Engineer: The starting design is a nanobody: QVQLQESGGGLVQPGGSLRLSCAASGRTSSKYVMSWFRQAPGKEREFVATALWVFKSTFYADSVQGRFTVSRDNAKNTVYLQMNSLKPEDTAVYYCAIFMLDPNKELRLYWGQGTQVTVSS

Its target is an antibiotic biosynthesis monooxygenase from Ktedonobacteria: MMQRNDNEVTEDKVTLPPVVLINVFEVPIEKGSAFVEWWKQSSEALKKEAGFIDAKLHRSLQPGARFQFINIAHWETAESLELARTKNQEVLQSLTPGRGTPALYEITAQY

Structure prediction before any mutation:
């Protein structure tokens, strides 16, 4: 059986749809700073993974908002995102001062 | 190393149905994602469907949304593509693909040999 040469790993002629991860967080108001630090630590692992594009953590400007923070992240593919989160499950499950509700989106319109 | 075996292709009339299967061997399910792609003559290979287990989500190309259903049997390391309401535009070679991380943490995409689907009016 012939051994495959994988020098072609970085060549990608297949178009895969990008995905947006939106994770909304319920965070007790007094724990906001601890939450931002937790997010920064978790993102160090994730930003190194194949398929990562960017991530921005947003803090609500509305007093008393249920979702004090929202992470919006872009990944090259849903598959790359899933593999990255599976690999980094321990970091993502570390003690967090808040509760996240992640969901996946596609860009369906833009200007 | 991973091996992919597609099956279930064939000739079908418009409006008909086919079910494709792709079995993976030599890998555990904890570290890979399986997806379906297709390539019509003279066109580039395009995404069709994927099933994510961590996010418990399925995604489809717009052209097949509502007609195709992807599912996965983790015990058998097998992914399925149920194709209903087939149209001549669905004529293509259908490929199973595996996304995984190699030991160097690089994303790898591996392909099966493909199975022909022909929808003939």
């Amino acid at each position: 059986m012939m051994q495959r040469n994988d020098n072609e790993v970085t060549e990608d002629k297949v178009t895969l749809p990008p995905v947006v991860l939106i994770n909304v967080f319920e965070v007790p108001i007094e724990k906001g700073s601890a939450f931002v630090e937790w997010w920064k630590q978790s993102s160090e692992a994730l930003k190194k993974e194949a398929g990562f594009i960017d991530a921005k953590l947003h803090r609500s400007l509305q007093p008393g908002a249920r979702f004090q923070f929202i992470n919006i992240a872009h990944w090259e593919t849903a598959e790359s995102l899933e593999l990255a989160r599976t690999k980094n499950q321990e970091v993502l499950q570390s003690l967090t001062p808040g509760r996240g509700t992640p969901a996946l989106y596609e860009i369906t319109a833009q200007y | 190393q991973v091996q992919l075996q597609e099956s279930g292709g064939g000739l079908v009339q418009p409006g008909g149905s086919l079910r494709l299967s792709c079995a993976a061997s030599g890998r555990t399910s904890s570290k890979y994602v399986m997806s379906w792609f297709r390539q019509a003559p003279g066109k580039e290979r395009e995404f069709v469907a994927t099933a994510l287990w961590v996010f418990k989500s399925t995604f489809y190309a717009d052209s097949v949304q509502g007609r195709f259903t992807v599912s996965r049997d983790n015990a058998k390391n097998t992914v399925y593509l149920q194709m209903n309401s087939l149209k001549p535009e669905d004529t293509a070679v259908y490929y199973c693909a595996i996304f995984m991380l190699d030991p160097n943490k690089e994303l790898r995409l591996y392909w099966g040999q493909g199975t022909q689907v022909t929808v003939s009016s």

How does the nanobody sit?

Analyst: Every structure and binding effect here is inferred by computation, not observed. Numbering is sequential, without an antibody scheme. The binder's CDR loops cover a target helix bearing Glu79, Glu82 and Leu83, while framework residues Phe37, Phe47 and Trp111 meet a target loop containing Val14, Leu16 and Pro17.

Engineer: The first candidate gives the binder asparagine in place of Val33 and tyrosine in place of Phe99. Val33, in CDR1, touches target Glu79, Glu82 and Leu83, and Phe99, in CDR3, touches target Leu16 and Glu79. What happens?

Analyst: It ranks worse than the start, with no reliable pose. Added polarity may disturb the packing, but either mutation could be responsible.

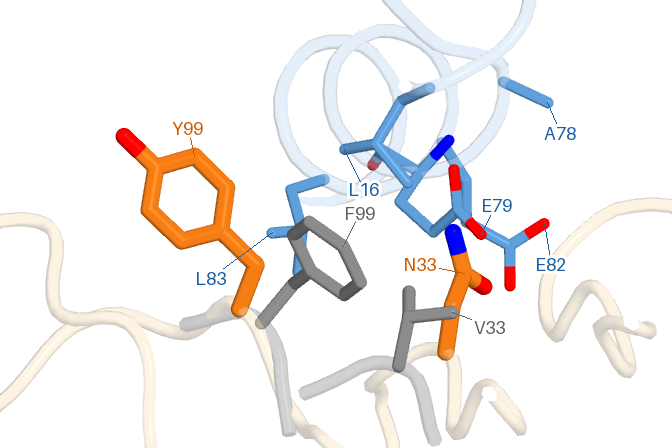
Binder Asn33 and Tyr99, overlaid on the starting pose, with old side chains gray, new ones orange, and target Leu16, Glu79, Glu82 and Leu83 blue. Only one of the repeated predictions is pictured each time, with dashes for its possible hydrogen bonds; only those that persist from model to model count as bonds in the text.

Engineer: And tyrosine in place of Phe99 alone, against target Leu16 and Glu79?

Analyst: It underperforms in silico, and its placement is uncertain. The extra hydroxyl may be costly to bury.

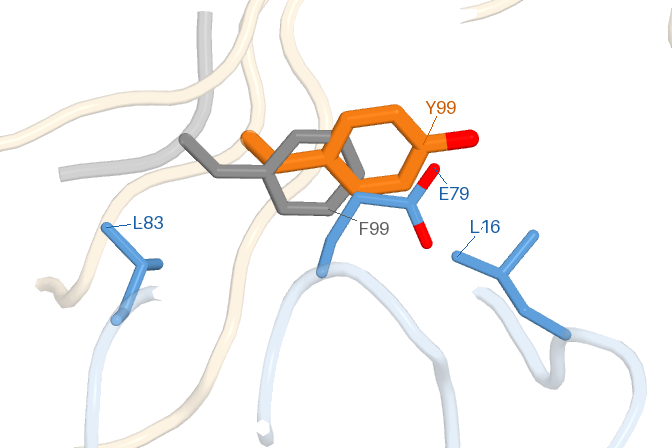
Tyrosine in place of Phe99, with target Leu16, Glu79 and Leu83.

Engineer: What about threonine in place of Val33, against the target helix, and tyrosine in place of Leu52, a CDR2 residue touching target Ala78 and Glu82?

Analyst: The expectation is a weaker binder. No dependable pose emerges to show whether polarity or bulk is the trouble.

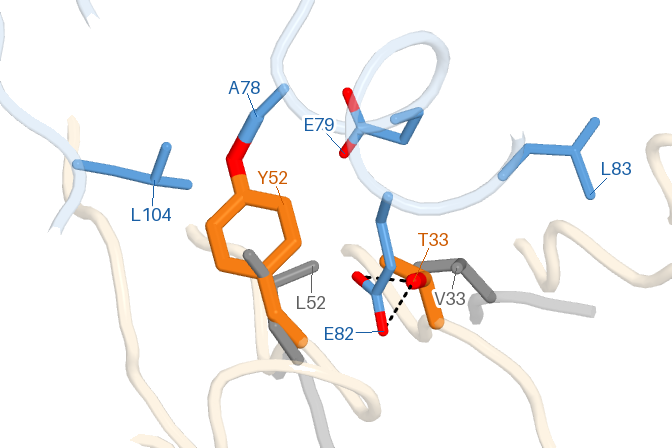
New binder residues Thr33 and Tyr52, with target Ala78, Glu79, Glu82 and Leu83.

Engineer: Next come threonine in place of Ser30 and isoleucine in place of Thr50. Ser30, in CDR1, has no lasting target contact, while Thr50, in CDR2, lies against target Glu79 and hydrogen-bonds to it.

Analyst: This ranks about the same, so the parent sequence, the best design so far, is still the start. Ile50 touches Glu79 without the hydrogen bond. The binder shifts, and its Phe59, Phe99 and Lys105 lose packing against target Ala78, Leu16 and Lys87, respectively. The contacts don't explain why those losses cost so little.

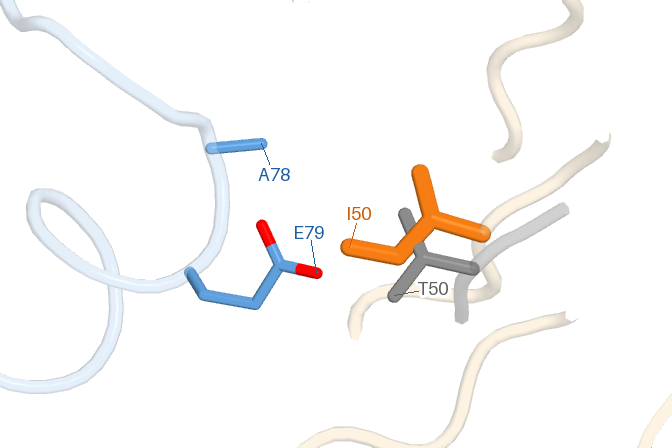
Isoleucine in place of Thr50, with target Ala78 and Glu79.

Engineer: Take phenylalanine in place of Leu52, beside target Ala78 and Glu82, plus tyrosine in place of Leu107, a CDR3 residue grazing target Val9, Ala50, Ser80 and Leu83.

Analyst: The candidate ranks worse and cannot be placed with confidence. Either ring might crowd the interface.

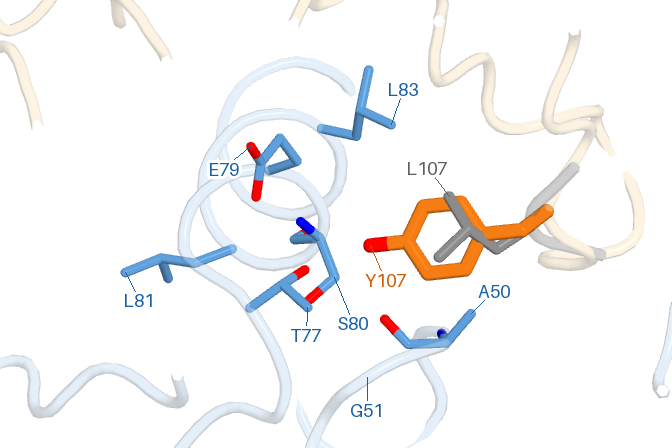
Tyrosine in place of Leu107, overlaid on the parent pose, with target Ala50, Ser80 and Leu83.

Engineer: Leu52 touches the acidic target Glu82. How does arginine in place of Leu52 fare?

Analyst: It is expected to be a weaker binder. Without a trustworthy pose, there is no evidence of a salt bridge. A long, charged side chain may fit poorly where leucine packs.

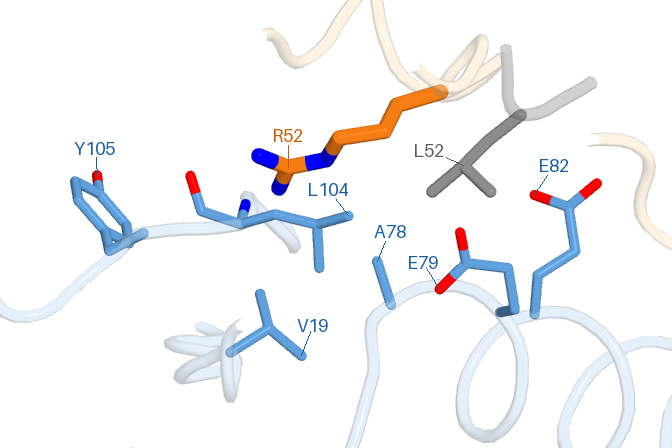
Arginine in place of Leu52, overlaid on the parent pose, with target Ala78, Glu79 and Glu82.

Engineer: And asparagine in place of Leu52, at that same contact with target Ala78 and Glu82?

Analyst: It underperforms the parent sequence in silico, with the pose unresolved. Asparagine is close to leucine in size, so the position probably needs nonpolar surface as well as a suitable shape.

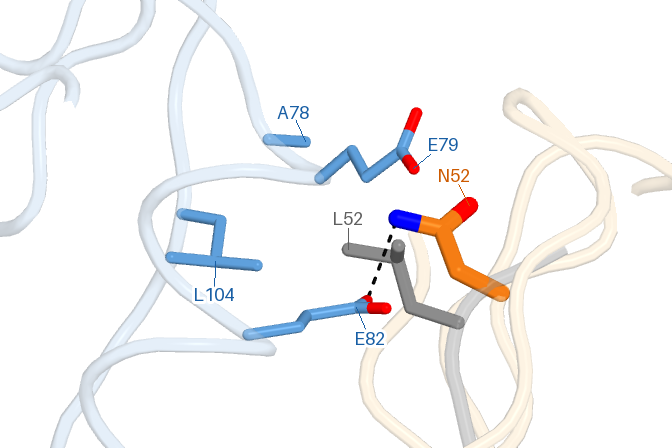
Asparagine in place of Leu52, with target Ala78, Glu79 and Glu82.

Engineer: Binder Glu106, in CDR3, makes no consistent contact with the target. What does arginine in place of Glu106 do?

Analyst: It ranks better and becomes the parent sequence. Arg106 has no consistent contact either, so contacts don't explain the gain. Reversing the charge might suit a target site rich in glutamates.

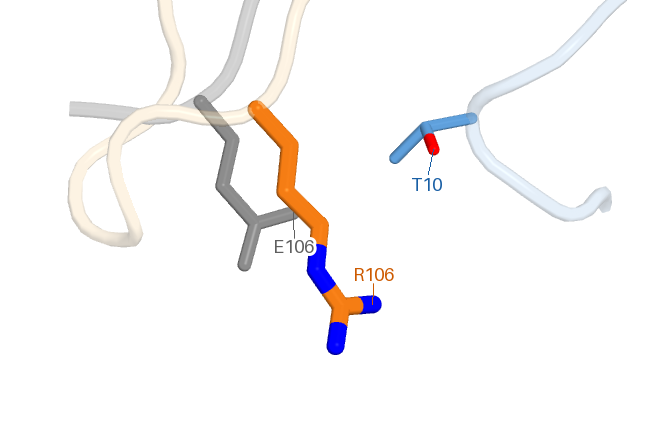
Arginine in place of binder Glu106, with target Thr10.

Engineer: On that background, what about histidine in place of Phe99, which rests on target Leu16 and Glu79?

Analyst: A weaker binder is expected, with no convincing placement. Like tyrosine, histidine brings a polar group to a spot that seems to prefer hydrocarbon.

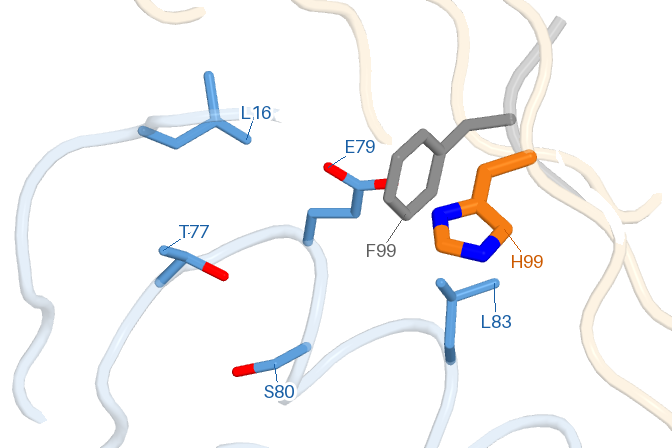
Histidine in place of Phe99, with target Leu16, Glu79 and Leu83.

Engineer: And isoleucine in place of Phe99, facing the same two target residues?

Analyst: This one outperforms the parent sequence in silico and is carried forward. Ile99 keeps both contacts as the pose shifts. Binder Leu107 gains a backbone hydrogen bond to target Glu11 and packing against Ser80, and binder Leu109 pairs its backbone with that of target Val9. Binder Ser35 loses its hydrogen bond to target Glu79. A smaller nonpolar side chain may let CDR3 settle closer.

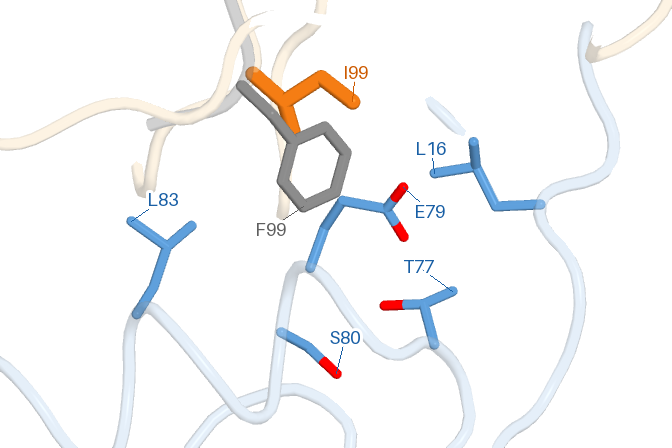
Isoleucine in place of Phe99, with target Leu16, Glu79 and Ser80.

Engineer: Now asparagine in place of Lys31 and leucine in place of Val54. Lys31, in CDR1, touches target Thr86. Val54, in CDR2, touches target Glu82 and hydrogen-bonds to it through the backbone.

Analyst: The pair ranks better, and both mutations are kept. Asn31 hydrogen-bonds to the backbone of target Leu83 and lies against Leu83 and Thr86. Leu54 retains the backbone bond and now packs against target Arg85. Binder Leu107 loses its bond to target Glu11, and binder Leu109 its packing against target Val14. A closer fit to the helix may outweigh those losses, though neither mutation can be credited alone.

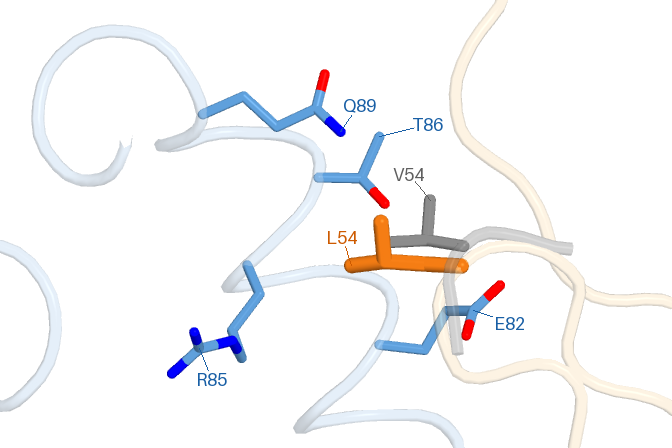
Leucine in place of Val54, with target Glu82, Arg85 and Thr86.

Engineer: Also in CDR2, consider alanine in place of Ser57 and leucine in place of Phe59. Ser57 brushes target Leu104, and Phe59 rests on target Ala78 and Leu104.

Analyst: The candidate is expected to be a stronger binder and becomes the parent sequence. Ala57 still only brushes Leu104, and Leu59 keeps just the Ala78 contact. That doesn't explain the improvement or show which mutation matters.

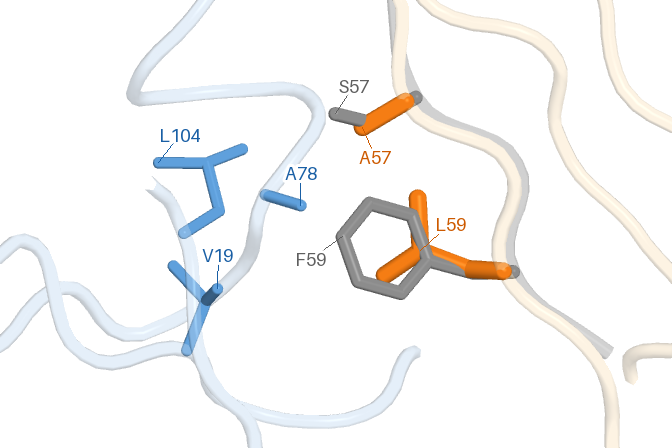
New binder residues Ala57 and Leu59, with target Val19, Ala78 and Leu104.

Engineer: In CDR3, what about proline in place of Asp102 and alanine in place of Leu107? Asp102 has no regular target partner, while Leu107 lies against target Ser80.

Analyst: Together they rank worse. Pro102 has no regular partner either, and Ala107 only skims target Thr10. Losing leucine's packing could be the cause, as could proline's constraint on the loop.

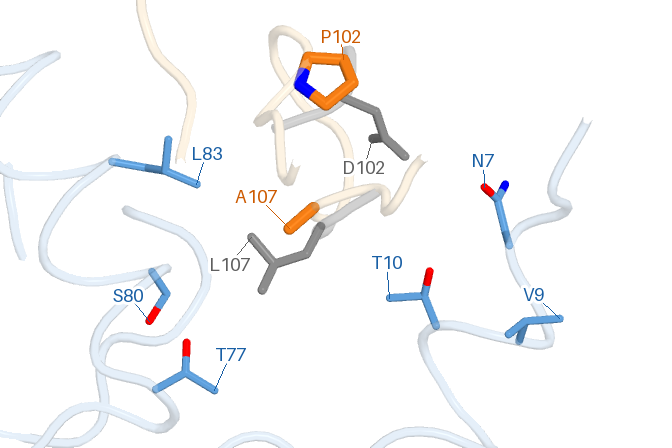
New binder residues Pro102 and Ala107, with target Thr10, Ser80 and Leu83.

Engineer: Binder Leu109, also in CDR3, lightly touches target Val9 and Glu11. How does glycine in place of Leu109 do?

Analyst: In silico, it underperforms. Gly109 grazes target Thr10, Asp12 and Val14. Binder Thr50 and Ile99 gain contacts with target Leu16 and Val14, respectively, but Thr50 loses its hydrogen bond and packing with target Glu79, and binder Phe55 loses its backbone bond to target Glu82. Glycine's flexibility may unsettle the fit along the helix.

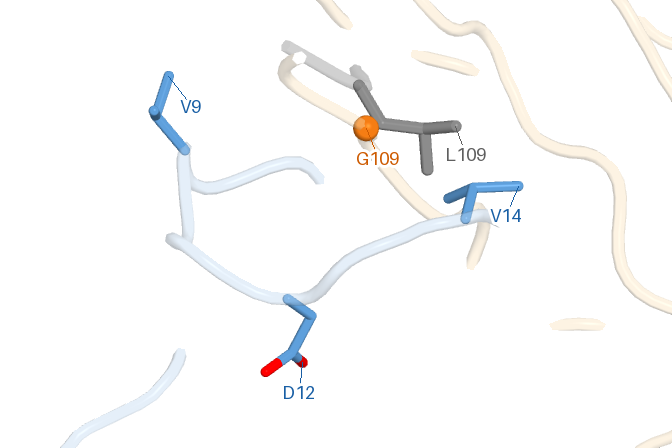
Glycine in place of Leu109, with target Val9, Asp12 and Val14.

Engineer: Consider lysine in place of Ser35 and phenylalanine in place of Asp102. Ser35, in CDR1, now just reaches target Glu79, and Asp102 has no stable contact.

Analyst: That ranks far worse. Lys35 packs against Glu79 and forms a salt bridge, while Phe102 finds no stable partner. The binder shifts, gaining contacts with target Ala78, Lys48 and Ala50. However, its Phe37 leaves target Leu16, its Phe47 leaves target Pro17, and its Thr50 loses the bond to Glu79. Making room for lysine may displace the framework, though the two mutations aren't separated.

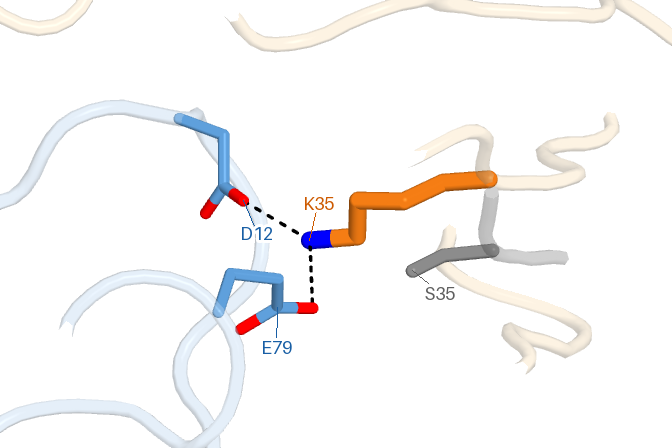
Lysine in place of Ser35, with target Asp12 and Glu79.

Engineer: What about valine in place of Leu107, which sits against target Ser80?

Analyst: The ranking is essentially unchanged, and the parent sequence stays. Val107 only brushes target Glu11, Ala50, Ser80 and Leu83. Binder Leu54 gains packing against target Glu82, while binder Lys105 approaches the similarly charged target Lys87. These effects may roughly cancel.

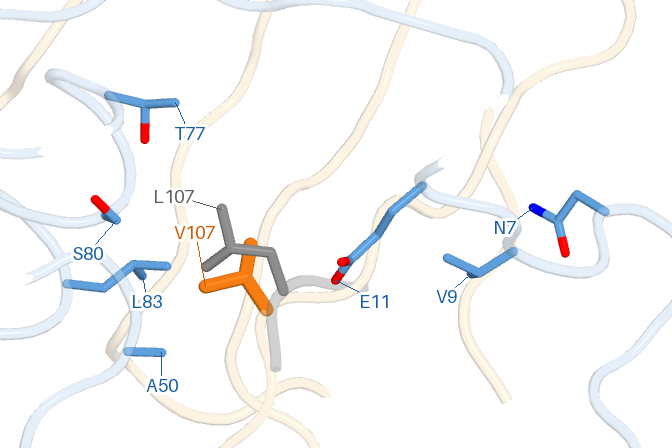
Valine in place of Leu107, with target Glu11, Ala50, Ser80 and Leu83.

Engineer: And asparagine in place of Leu101, a CDR3 residue touching target Leu83?

Analyst: It ranks about level with the parent sequence and isn't kept. Asn101 still touches Leu83, which suggests this contact tolerates a polar side chain of similar size.

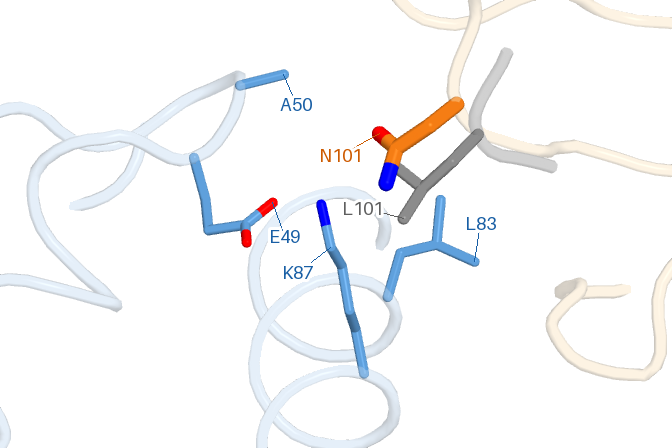
Asparagine in place of Leu101, with target Ala50, Leu83 and Lys87.

Engineer: Which design is best overall?

Analyst: The one carrying Asn31, Leu54, Ala57, Leu59, Ile99 and Arg106. It ranks far better than the start and has a confidently predicted interface: QVQLQESGGGLVQPGGSLRLSCAASGRTSSNYVMSWFRQAPGKEREFVATALWLFKATLYADSVQGRFTVSRDNAKNTVYLQMNSLKPEDTAVYYCAIIMLDPNKRLRLYWGQGTQVTVSS

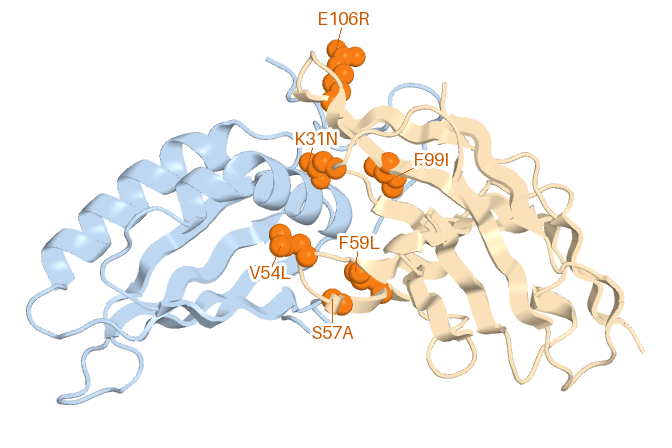
The final complex, with the target pale blue, the binder pale orange, and side chains that differ from the start as orange spheres.

Engineer: So what does this target want from a binder?

Analyst: The predictions favor hydrogen bonds to the target's helix, from binder Thr50 to Glu79, from the backbone of binder residues 53 to 55 to Glu82, and from binder Asn31 to the backbone of Leu83. Isoleucine is nevertheless tolerated at position 50. Around those bonds, the favored design packs aliphatic side chains: Val33, Leu52, Leu54, Leu59 and Ile99. Aromatics serve elsewhere, with binder Phe55 reaching target Leu21, Leu81 and Leu104, and framework Phe37, Phe47 and Trp111 covering target Val14, Leu16 and Pro17.

In the binder's CDR3, arginine is favored over glutamate at 106, while 101 accepts asparagine and 107 accepts valine. The predictions argue against polar rings at 99, arginine or asparagine at 52, and glycine at 109. Aromatics at 52, polar residues at 33 and lysine at 35 also look unfavorable, though that evidence comes only from paired mutations.